Scientist: The target is a helix-turn-helix transcriptional regulator from Caulobacteraceae, possibly just one domain, and the binder is an antibody Fv.

Target: MRLAEYRKSLGQTQKQVATALGLKSKGLISMIEAGVRPASLRLALKIERWSQGKVPASEISAEAKALLDHPAEGRA

Starting design: VH: EVQLVESGGGLVQPGGSLRLSCAASGFTIGDANMSWVRQAPGKGLEWVANIGSVEGNTYYLDSLKGRFTISRDNAKNSLYLQMNSLRAEDTAVYYCARIDVLLLGALDPWGQGTLVTVSS VL: DIQMTQSPSSLSASVGDRVTITCRASQGILILLAWYQQKPGKAPKLLLYAADDLESGVPSRFSGSGSGTDFTLTISSLQPEDFATYYCQQSRSFSLTFGQGTKVEIK

Computed backbone of the complex, before any changes:
């Protein structure tokens, strides 16, 4: 699910989500939702956990996607 | 200041039931992901159960499904663990803890723990 | 389930020693690893999260490293208050798991 879809399903504003993620303002959330800027790995992982997995980190972070696409670790 | 206080531990016979409580202060428990973690005497930490903040999804250690139920009461700002069909191996100190999104799923804070002893 | 294996299970060390504890995940957990210190009769205390981020108020002699499956906690110069049991914990899964613990004892 995309970040904006999930946030709206909860009836939350971009500011409310920014506050829940420890951000100073909604600007970074707005840019991520618009596709203007990918999230950092750590922010993407916060969003994934905040959304209980509904917004995967790989959806919003190129670094997370690259790490999950090339799993050098953890696969038997 | 953020604080968690467990209560409800005690001595119980095998097959018995107990309900543990965890009172939260300094934050709204309904907005948090919460966890129970136990530690048998002289043993390591074992995760028991989680409850999510938004949709209230619950997750349990597989061996405890059907016997233990995690819940919360937002009006009392409290987390609960209902423990049924208790066995000797359930003897442990039970901690409640907050699962912190900003800490990427680390547990902070922890309560002081409450001892459950299951003995005939 | 993601199994977490700590090594060693226990160690003896002197004040001033460099101590290294390892934690291995049974599958990749990215950086989603926390470290805890526990003293007898006390609740665990968070030391590090996200593999290498130091929790507020934790001394800088504690450091972490690793990603994927292999993680390390280092105490650069062991102090008397550092004799305790240390646990790692993964949060890649919503079903959390802990390592079995590493007891650090005075030599």
């Amino acid at each position: 699910m995309r970040l904006a879809e999930y946030r709206k399903s909860l009836g939350q504003t971009q500011k409310q989500v920014a506050t829940a993620l420890g951000l100073k303002s909604k600007g970074l959330i707005s840019m991520i939702e618009a596709g203007v800027r990918p999230a950092s790995l750590r922010l993407a992982l916060k969003i994934e956990r905040w959304s209980q997995g509904k917004v995967p980190a790989s959806e919003i972070s190129a670094e997370a996607k690259a790490l999950l696409d090339h799993p050098a670790e953890g696969r038997a | 200041e953020v604080q968690l206080v467990e209560s409800g531990g005690g001595l119980v016979q095998p097959g018995g039931s107990l309900r543990l409580s965890c009172a939260a202060s300094g934050f709204t428990i309904g907005d948090a992901n919460m966890s129970w973690v136990r530690q048998a005497p002289g043993k390591g930490l074992e995760w028991v159960a989680n409850i999510g903040s938004v949709e209230g999804n619950t997750y349990y250690l597989d061996s405890l499904k059907g016997r233990f139920t995690i819940s919360r009461d937002n009006a009392k700002n409290s987390l609960y663990l209902q423990m049924n069909s208790l066995r000797a191996e359930d003897t442990a100190v039970y901690y409640c803890a907050r699962i912190d999104v900003l800490l990427l799923g680390a547990l902070d804070p922890w309560g002081q723990g409450t001892l459950v002893t299951v003995s005939s | 389930d993601i199994q977490m294996t700590q090594s060693p299970s226990s160690l003896s060390a002197s004040v001033g020693d460099r101590v290294t504890i390892t934690c291995r995940a049974s599958q990749g957990i990215l950086i989603l690893l926390a470290w805890y210190q526990q003293k007898p009769g006390k609740a665990p205390k968070l030391l590090l999260y996200a593999a290498d981020d130091l929790e507020s108020g934790v001394p800088s002699r504690f450091s972490g490293s690793g990603s994927g499956t292999d993680f390390t906690l280092t105490i650069s110069s062991l102090q008397p208050e550092d004799f305790a049991t240390y646990y790692c914990q993964q949060s890649r899964s919503f079903s959390l798991t802990f390592g079995q613990g590493t007891k650090v004892e005075i030599k």

Where is the site?

Colleague: It is mostly helical, centred on Leu41 to Trp50 and the loop that follows. All structures and binding effects here are computed, with no experimental measurements. Numbering runs sequentially along each chain. Binder residues are marked HC or LC, for heavy or light chain; unmarked residues are the target's.

Scientist: What do HC Asn33→Asp and HC Gly105→Arg do?

Colleague: The pair is computed to be strongly unfavorable. The originals only graze Gln52 and Arg49, respectively, and the mutant has no reliable pose. A bulky cation near Arg49 may be the trouble.

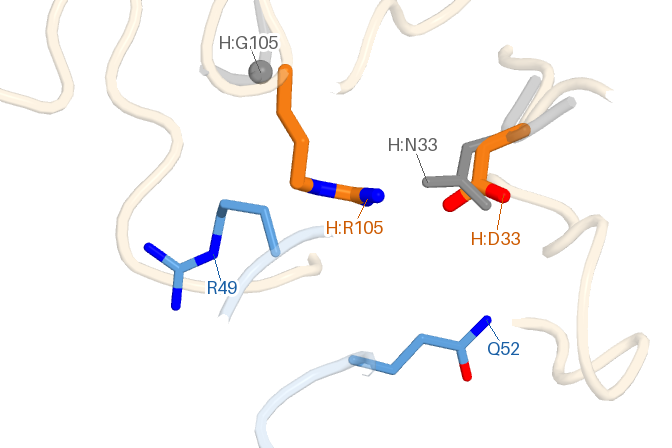
HC Gly105→Arg and HC Asn33→Asp near Arg49 and Gln52, with old side chains gray, new ones orange and target residues blue. Each close-up shows one of several predicted models, with close polar atoms joined by dashes; the text goes by what most predictions agree on, which may be fewer bonds.

Scientist: And HC Gly52→Arg with HC Leu102→Ile?

Colleague: The calculation disfavors them. The arginine reaches Gln52, but the isoleucine in CDR-H3 loses Gly22, keeping only Leu21. The pose shifts, pulling HC Val54 from Leu10 and LC Phe94 from Arg49 and Gln52.

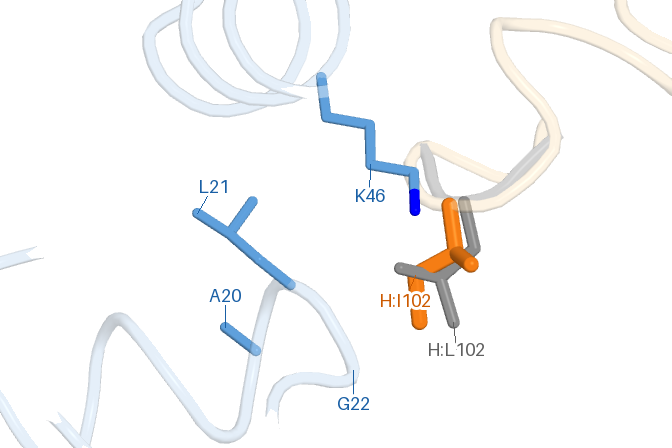
HC Leu102→Ile beside Ala20, Leu21 and Gly22.

Scientist: What about HC Leu102→Met and LC Phe94→Tyr?

Colleague: This is expected to be a weaker binder. Methionine also loses Gly22, while tyrosine gives up phenylalanine's hold on Arg49, Gln52 and Gly53. Its added hydroxyl may not fit there.

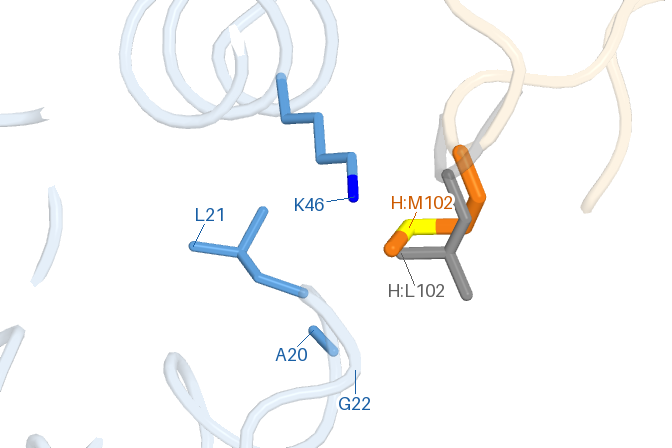
HC Leu102→Met beside Ala20, Leu21 and Gly22.

Scientist: HC Leu104→Pro with LC Leu96→Asn?

Colleague: That mutant is computed to be unfavorable. Proline still lies against Leu45 and Lys46, and asparagine brushes Arg49 as its predecessor did, so the contacts don't explain the result.

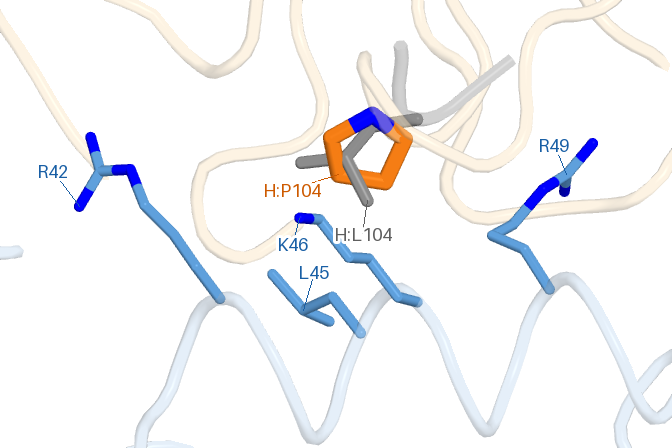
HC Leu104→Pro among Arg42, Leu45, Lys46 and Arg49.

Scientist: How about HC Gly52→Ser and LC Leu30→Ile?

Colleague: The calculation favors this mutant, which becomes the incumbent. Serine rests against Gln52, and isoleucine adds Leu41 to the Leu45, Leu67 and Leu68 contacts, perhaps because its branching suits that hydrophobic patch. HC Val54 also gains Trp50, and HC Glu55 hydrogen-bonds to Tyr6.

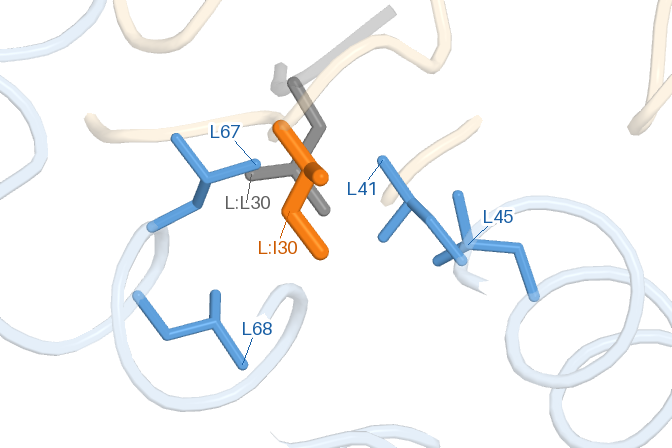
LC Leu30→Ile among Leu41, Leu45, Leu67 and Leu68.

Scientist: HC Glu55→Val, HC Leu102→Tyr and LC Leu32→Trp?

Colleague: We expect a much weaker binder, and no dependable pose emerges. Valine cannot reproduce the Tyr6 hydrogen bond or Lys54 salt bridge, and the aromatics may crowd Leu21 and Leu45, where the leucines sat.

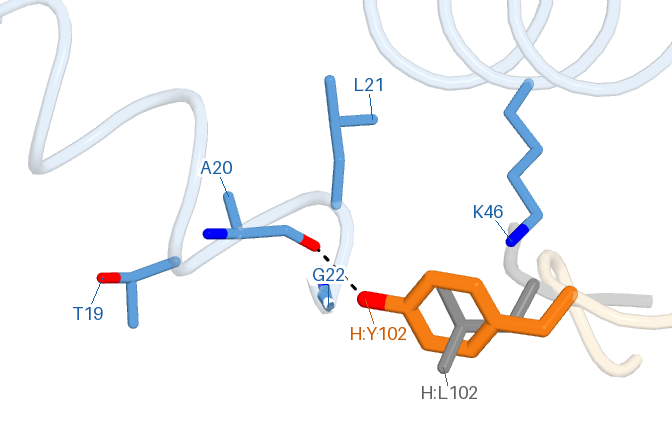
HC Leu102→Tyr near Ala20, Leu21 and Gly22.

Scientist: What happens with LC Ile30→Leu and LC Ile31→Val?

Colleague: They are heavily disfavored by the calculation. Both CDR-L1 positions lose Leu41, and the shorter valine only skims Arg42 and Leu45, which isoleucine covered. This patch seems to need filling. HC contacts with Tyr6, Leu10 and Trp50 also slip.

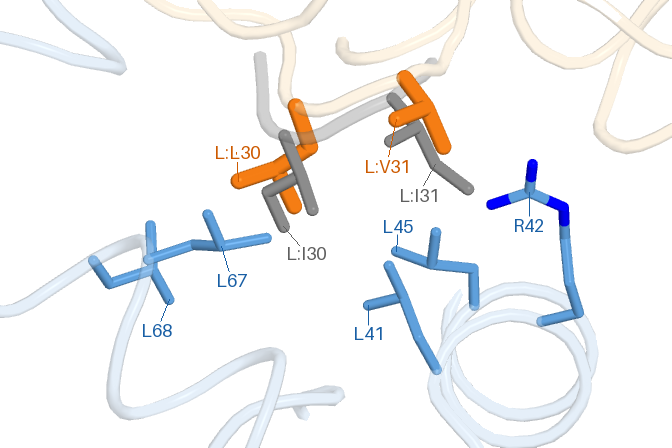
LC Ile30→Leu and LC Ile31→Val beside Leu41, Arg42 and Leu45.

Scientist: And HC Asn57→Lys, LC Asp53→Tyr and LC Phe94→Tyr?

Colleague: Together they are computed to be very unfavorable. Lysine loses a faint Gln52 contact, and LC Tyr53 merely leans on Arg42 where aspartate made a salt bridge. LC Tyr94 again finds no lasting partner.

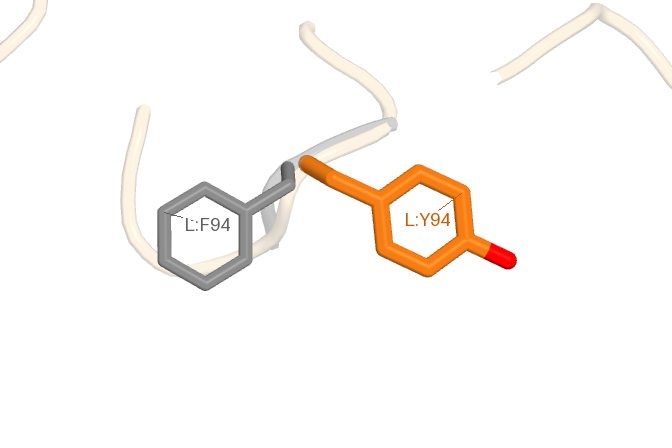
LC Phe94→Tyr, with the old binder overlaid on the new pose and no target residue near enough to draw.

Scientist: HC Tyr59→Phe, HC Gly105→Pro and LC Ser91→His?

Colleague: A far weaker binder is expected. Removing the hydroxyl costs a hydrogen bond to Gln52. Histidine keeps the backbone hydrogen bond to Arg49, and proline now presses on that residue. LC Arg92 also ends up near Arg49, where like charges may repel.

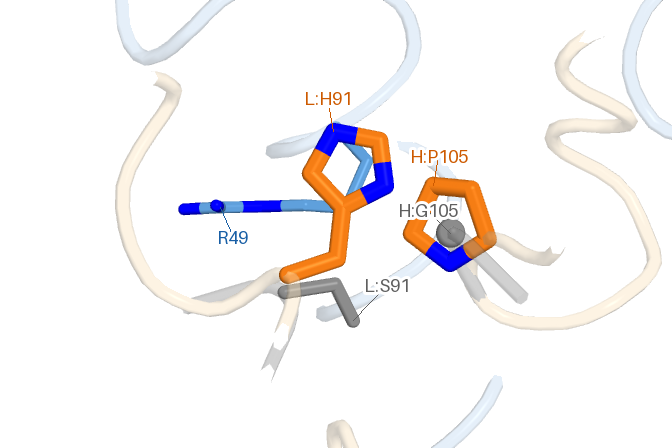
LC Ser91→His and HC Gly105→Pro around Arg49.

Scientist: What of HC Val101→Trp with HC Leu104→Val?

Colleague: The calculation strongly disfavors them and yields no trustworthy pose. Tryptophan may be too large for valine's place against Lys46 and Trp50, while the shortened HC Val104 may fall short of Leu45.

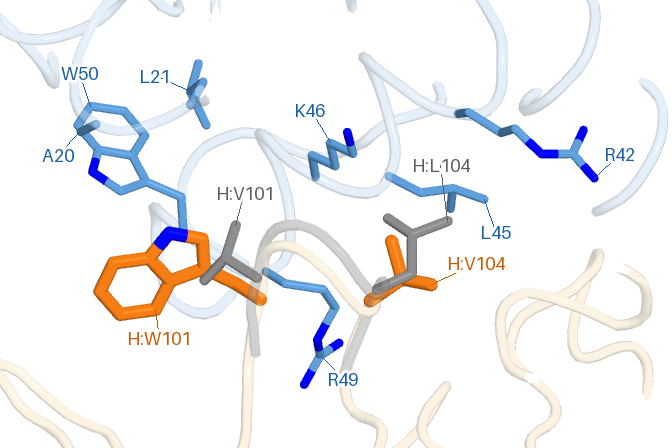
HC Val101→Trp and HC Leu104→Val near Leu45, Lys46 and Trp50.

Scientist: HC Glu55→Val with HC Asn57→His?

Colleague: These are computed to be unfavorable. Neither new CDR-H2 residue holds the target. Glutamate's bonds to Tyr6 and Lys54 vanish, and neighbouring contacts with Leu10, Trp50 and Gln52 go too, suggesting that it anchors the loop.

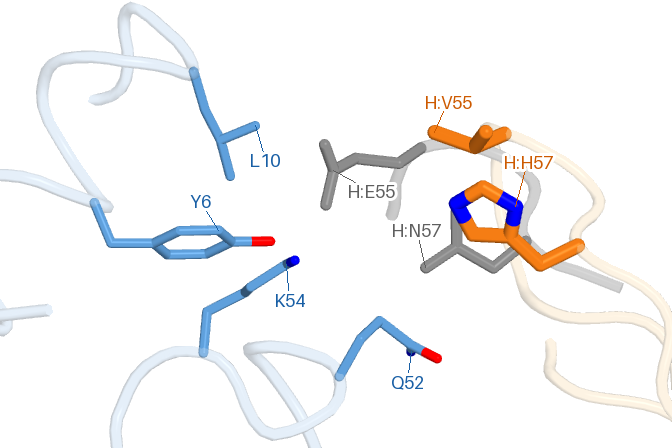
HC Glu55→Val and HC Asn57→His near Tyr6, Leu10, Gln52 and Lys54.

Scientist: How do HC Asn57→Ile and LC Asp53→Asn fare?

Colleague: The mutant is expected to be a stronger binder and takes over as incumbent. Isoleucine settles against Gln52, which the old asparagine only grazed. LC Asn53 gives up the Arg42 salt bridge, so that bridge appears dispensable here.

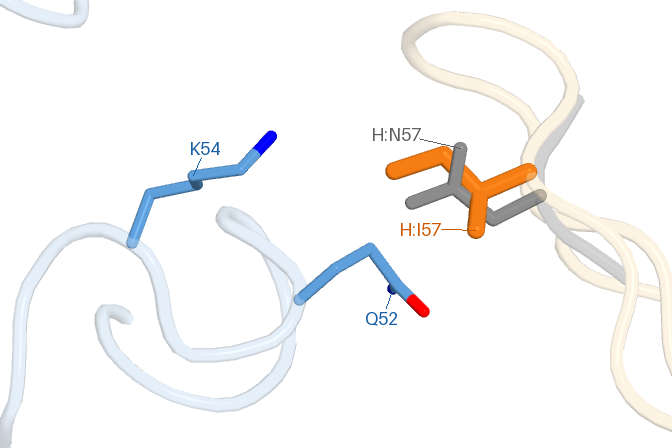
HC Asn57→Ile near Gln52 and Lys54.

Scientist: HC Leu104→Tyr and LC Ile31→Leu?

Colleague: The pair is computed to be roughly neutral, so the incumbent stays. Tyrosine keeps Lys46 and trades Leu45 for Arg42, while leucine covers Arg42 and Leu45 as isoleucine did.

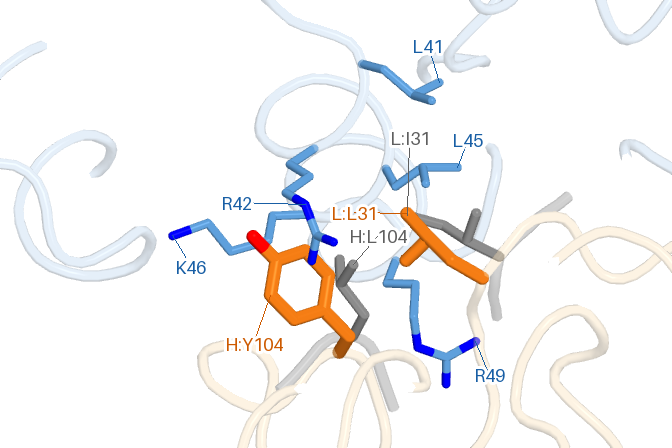
HC Leu104→Tyr and LC Ile31→Leu near Arg42, Leu45 and Lys46.

Scientist: And HC Ser52→Gly with LC Leu32→Val?

Colleague: The calculation is essentially indifferent, and neither is kept. Valine still reaches Leu45. Glycine loosens the contact with Gln52 and HC Tyr59 loses its hydrogen bond there, but a new backbone hydrogen bond from HC Ile57 may compensate.

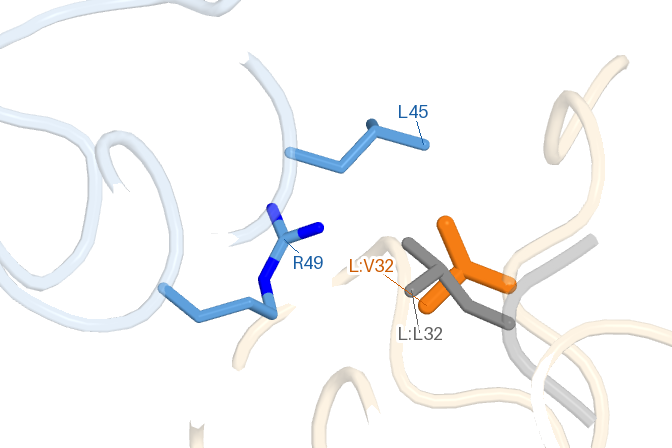
LC Leu32→Val beside Leu45 and Arg49.

Scientist: What about HC Val101→Ile, LC Asn53→Thr and LC Arg92→Leu?

Colleague: This trio is computed to be favorable, giving a new incumbent. The longer isoleucine adds Arg49 to Lys46 and Trp50, and threonine hydrogen-bonds to Arg42. Leucine exchanges a Glu48 salt bridge for a backbone hydrogen bond to Arg49, and may ease charge repulsion. Their separate shares are unknown.

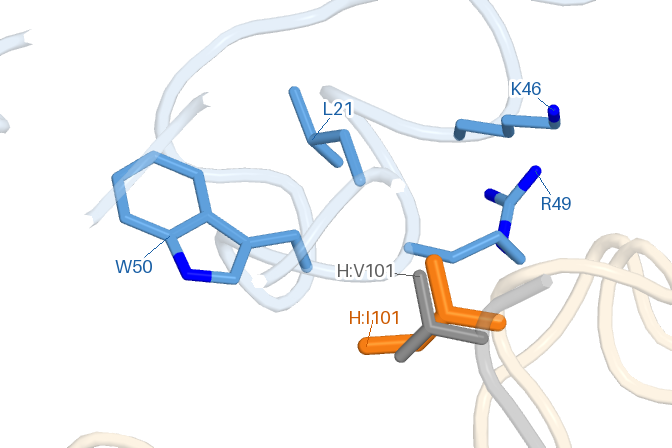
HC Val101→Ile among Leu21, Lys46, Arg49 and Trp50.

Scientist: HC Leu104→Tyr with LC Phe94→Asp?

Colleague: That is expected to be a much weaker binder, and its pose is unresolved. The tyrosine was tolerated in an earlier background, so suspicion falls on replacing the ring against Arg49, Gln52 and Gly53 with a small, charged group.

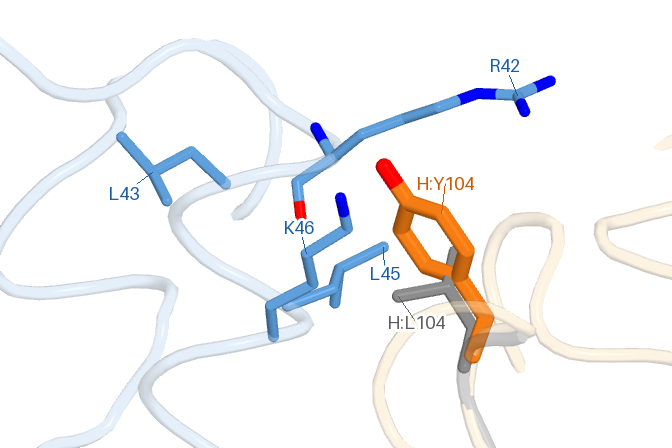
HC Leu104→Tyr near Arg42, Leu45 and Lys46, with the mutant overlaid on the earlier design's pose.

Scientist: Which design is best overall?

Colleague: The incumbent, carrying HC Ser52, Ile57 and Ile101 with LC Ile30, Thr53 and Leu92. The calculation favors it far above the start and models its interface confidently.

Final design: VH: EVQLVESGGGLVQPGGSLRLSCAASGFTIGDANMSWVRQAPGKGLEWVANISSVEGITYYLDSLKGRFTISRDNAKNSLYLQMNSLRAEDTAVYYCARIDILLLGALDPWGQGTLVTVSS VL: DIQMTQSPSSLSASVGDRVTITCRASQGIIILLAWYQQKPGKAPKLLLYAADTLESGVPSRFSGSGSGTDFTLTISSLQPEDFATYYCQQSLSFSLTFGQGTKVEIK

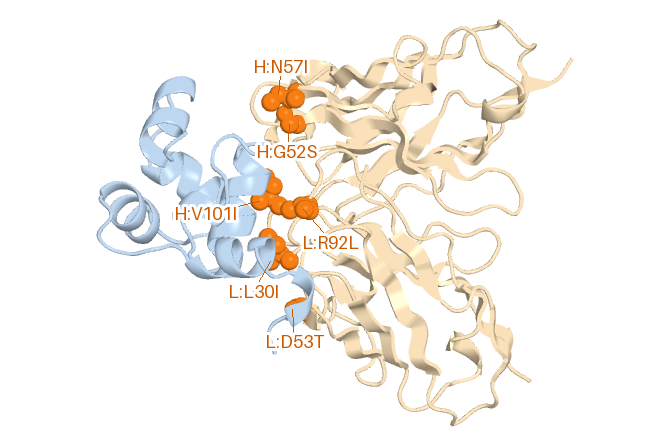
The final complex, with the target pale blue, the binder pale orange and side chains that differ from the start as orange spheres.

Scientist: So what does this target want?

Colleague: The predictions favor aliphatic side chains along the central helix: isoleucine at LC 30 and a similarly sized residue at LC 31 for the leucine patch, isoleucine at HC 101 against Trp50, and leucine at HC 104 over Leu45 and Lys46. Leucine also suits HC 102, by Leu21 and Gly22. Around Gln52, they favor LC Phe94, HC Ile57 and HC Tyr59.

Favored polar contacts join HC Glu55 to Tyr6 and Lys54, LC Asp52 and Thr53 to Arg42, and LC 91 and 92 to Arg49 through backbone hydrogen bonds. The salt bridges from LC 53 and 92 look expendable.

The predictions argue against replacing LC Phe94, HC Glu55, HC Leu102 or HC Gly105, shortening LC Ile31, or putting tryptophan at HC 101. Since mutations always came in groups, each single-position preference remains an inference.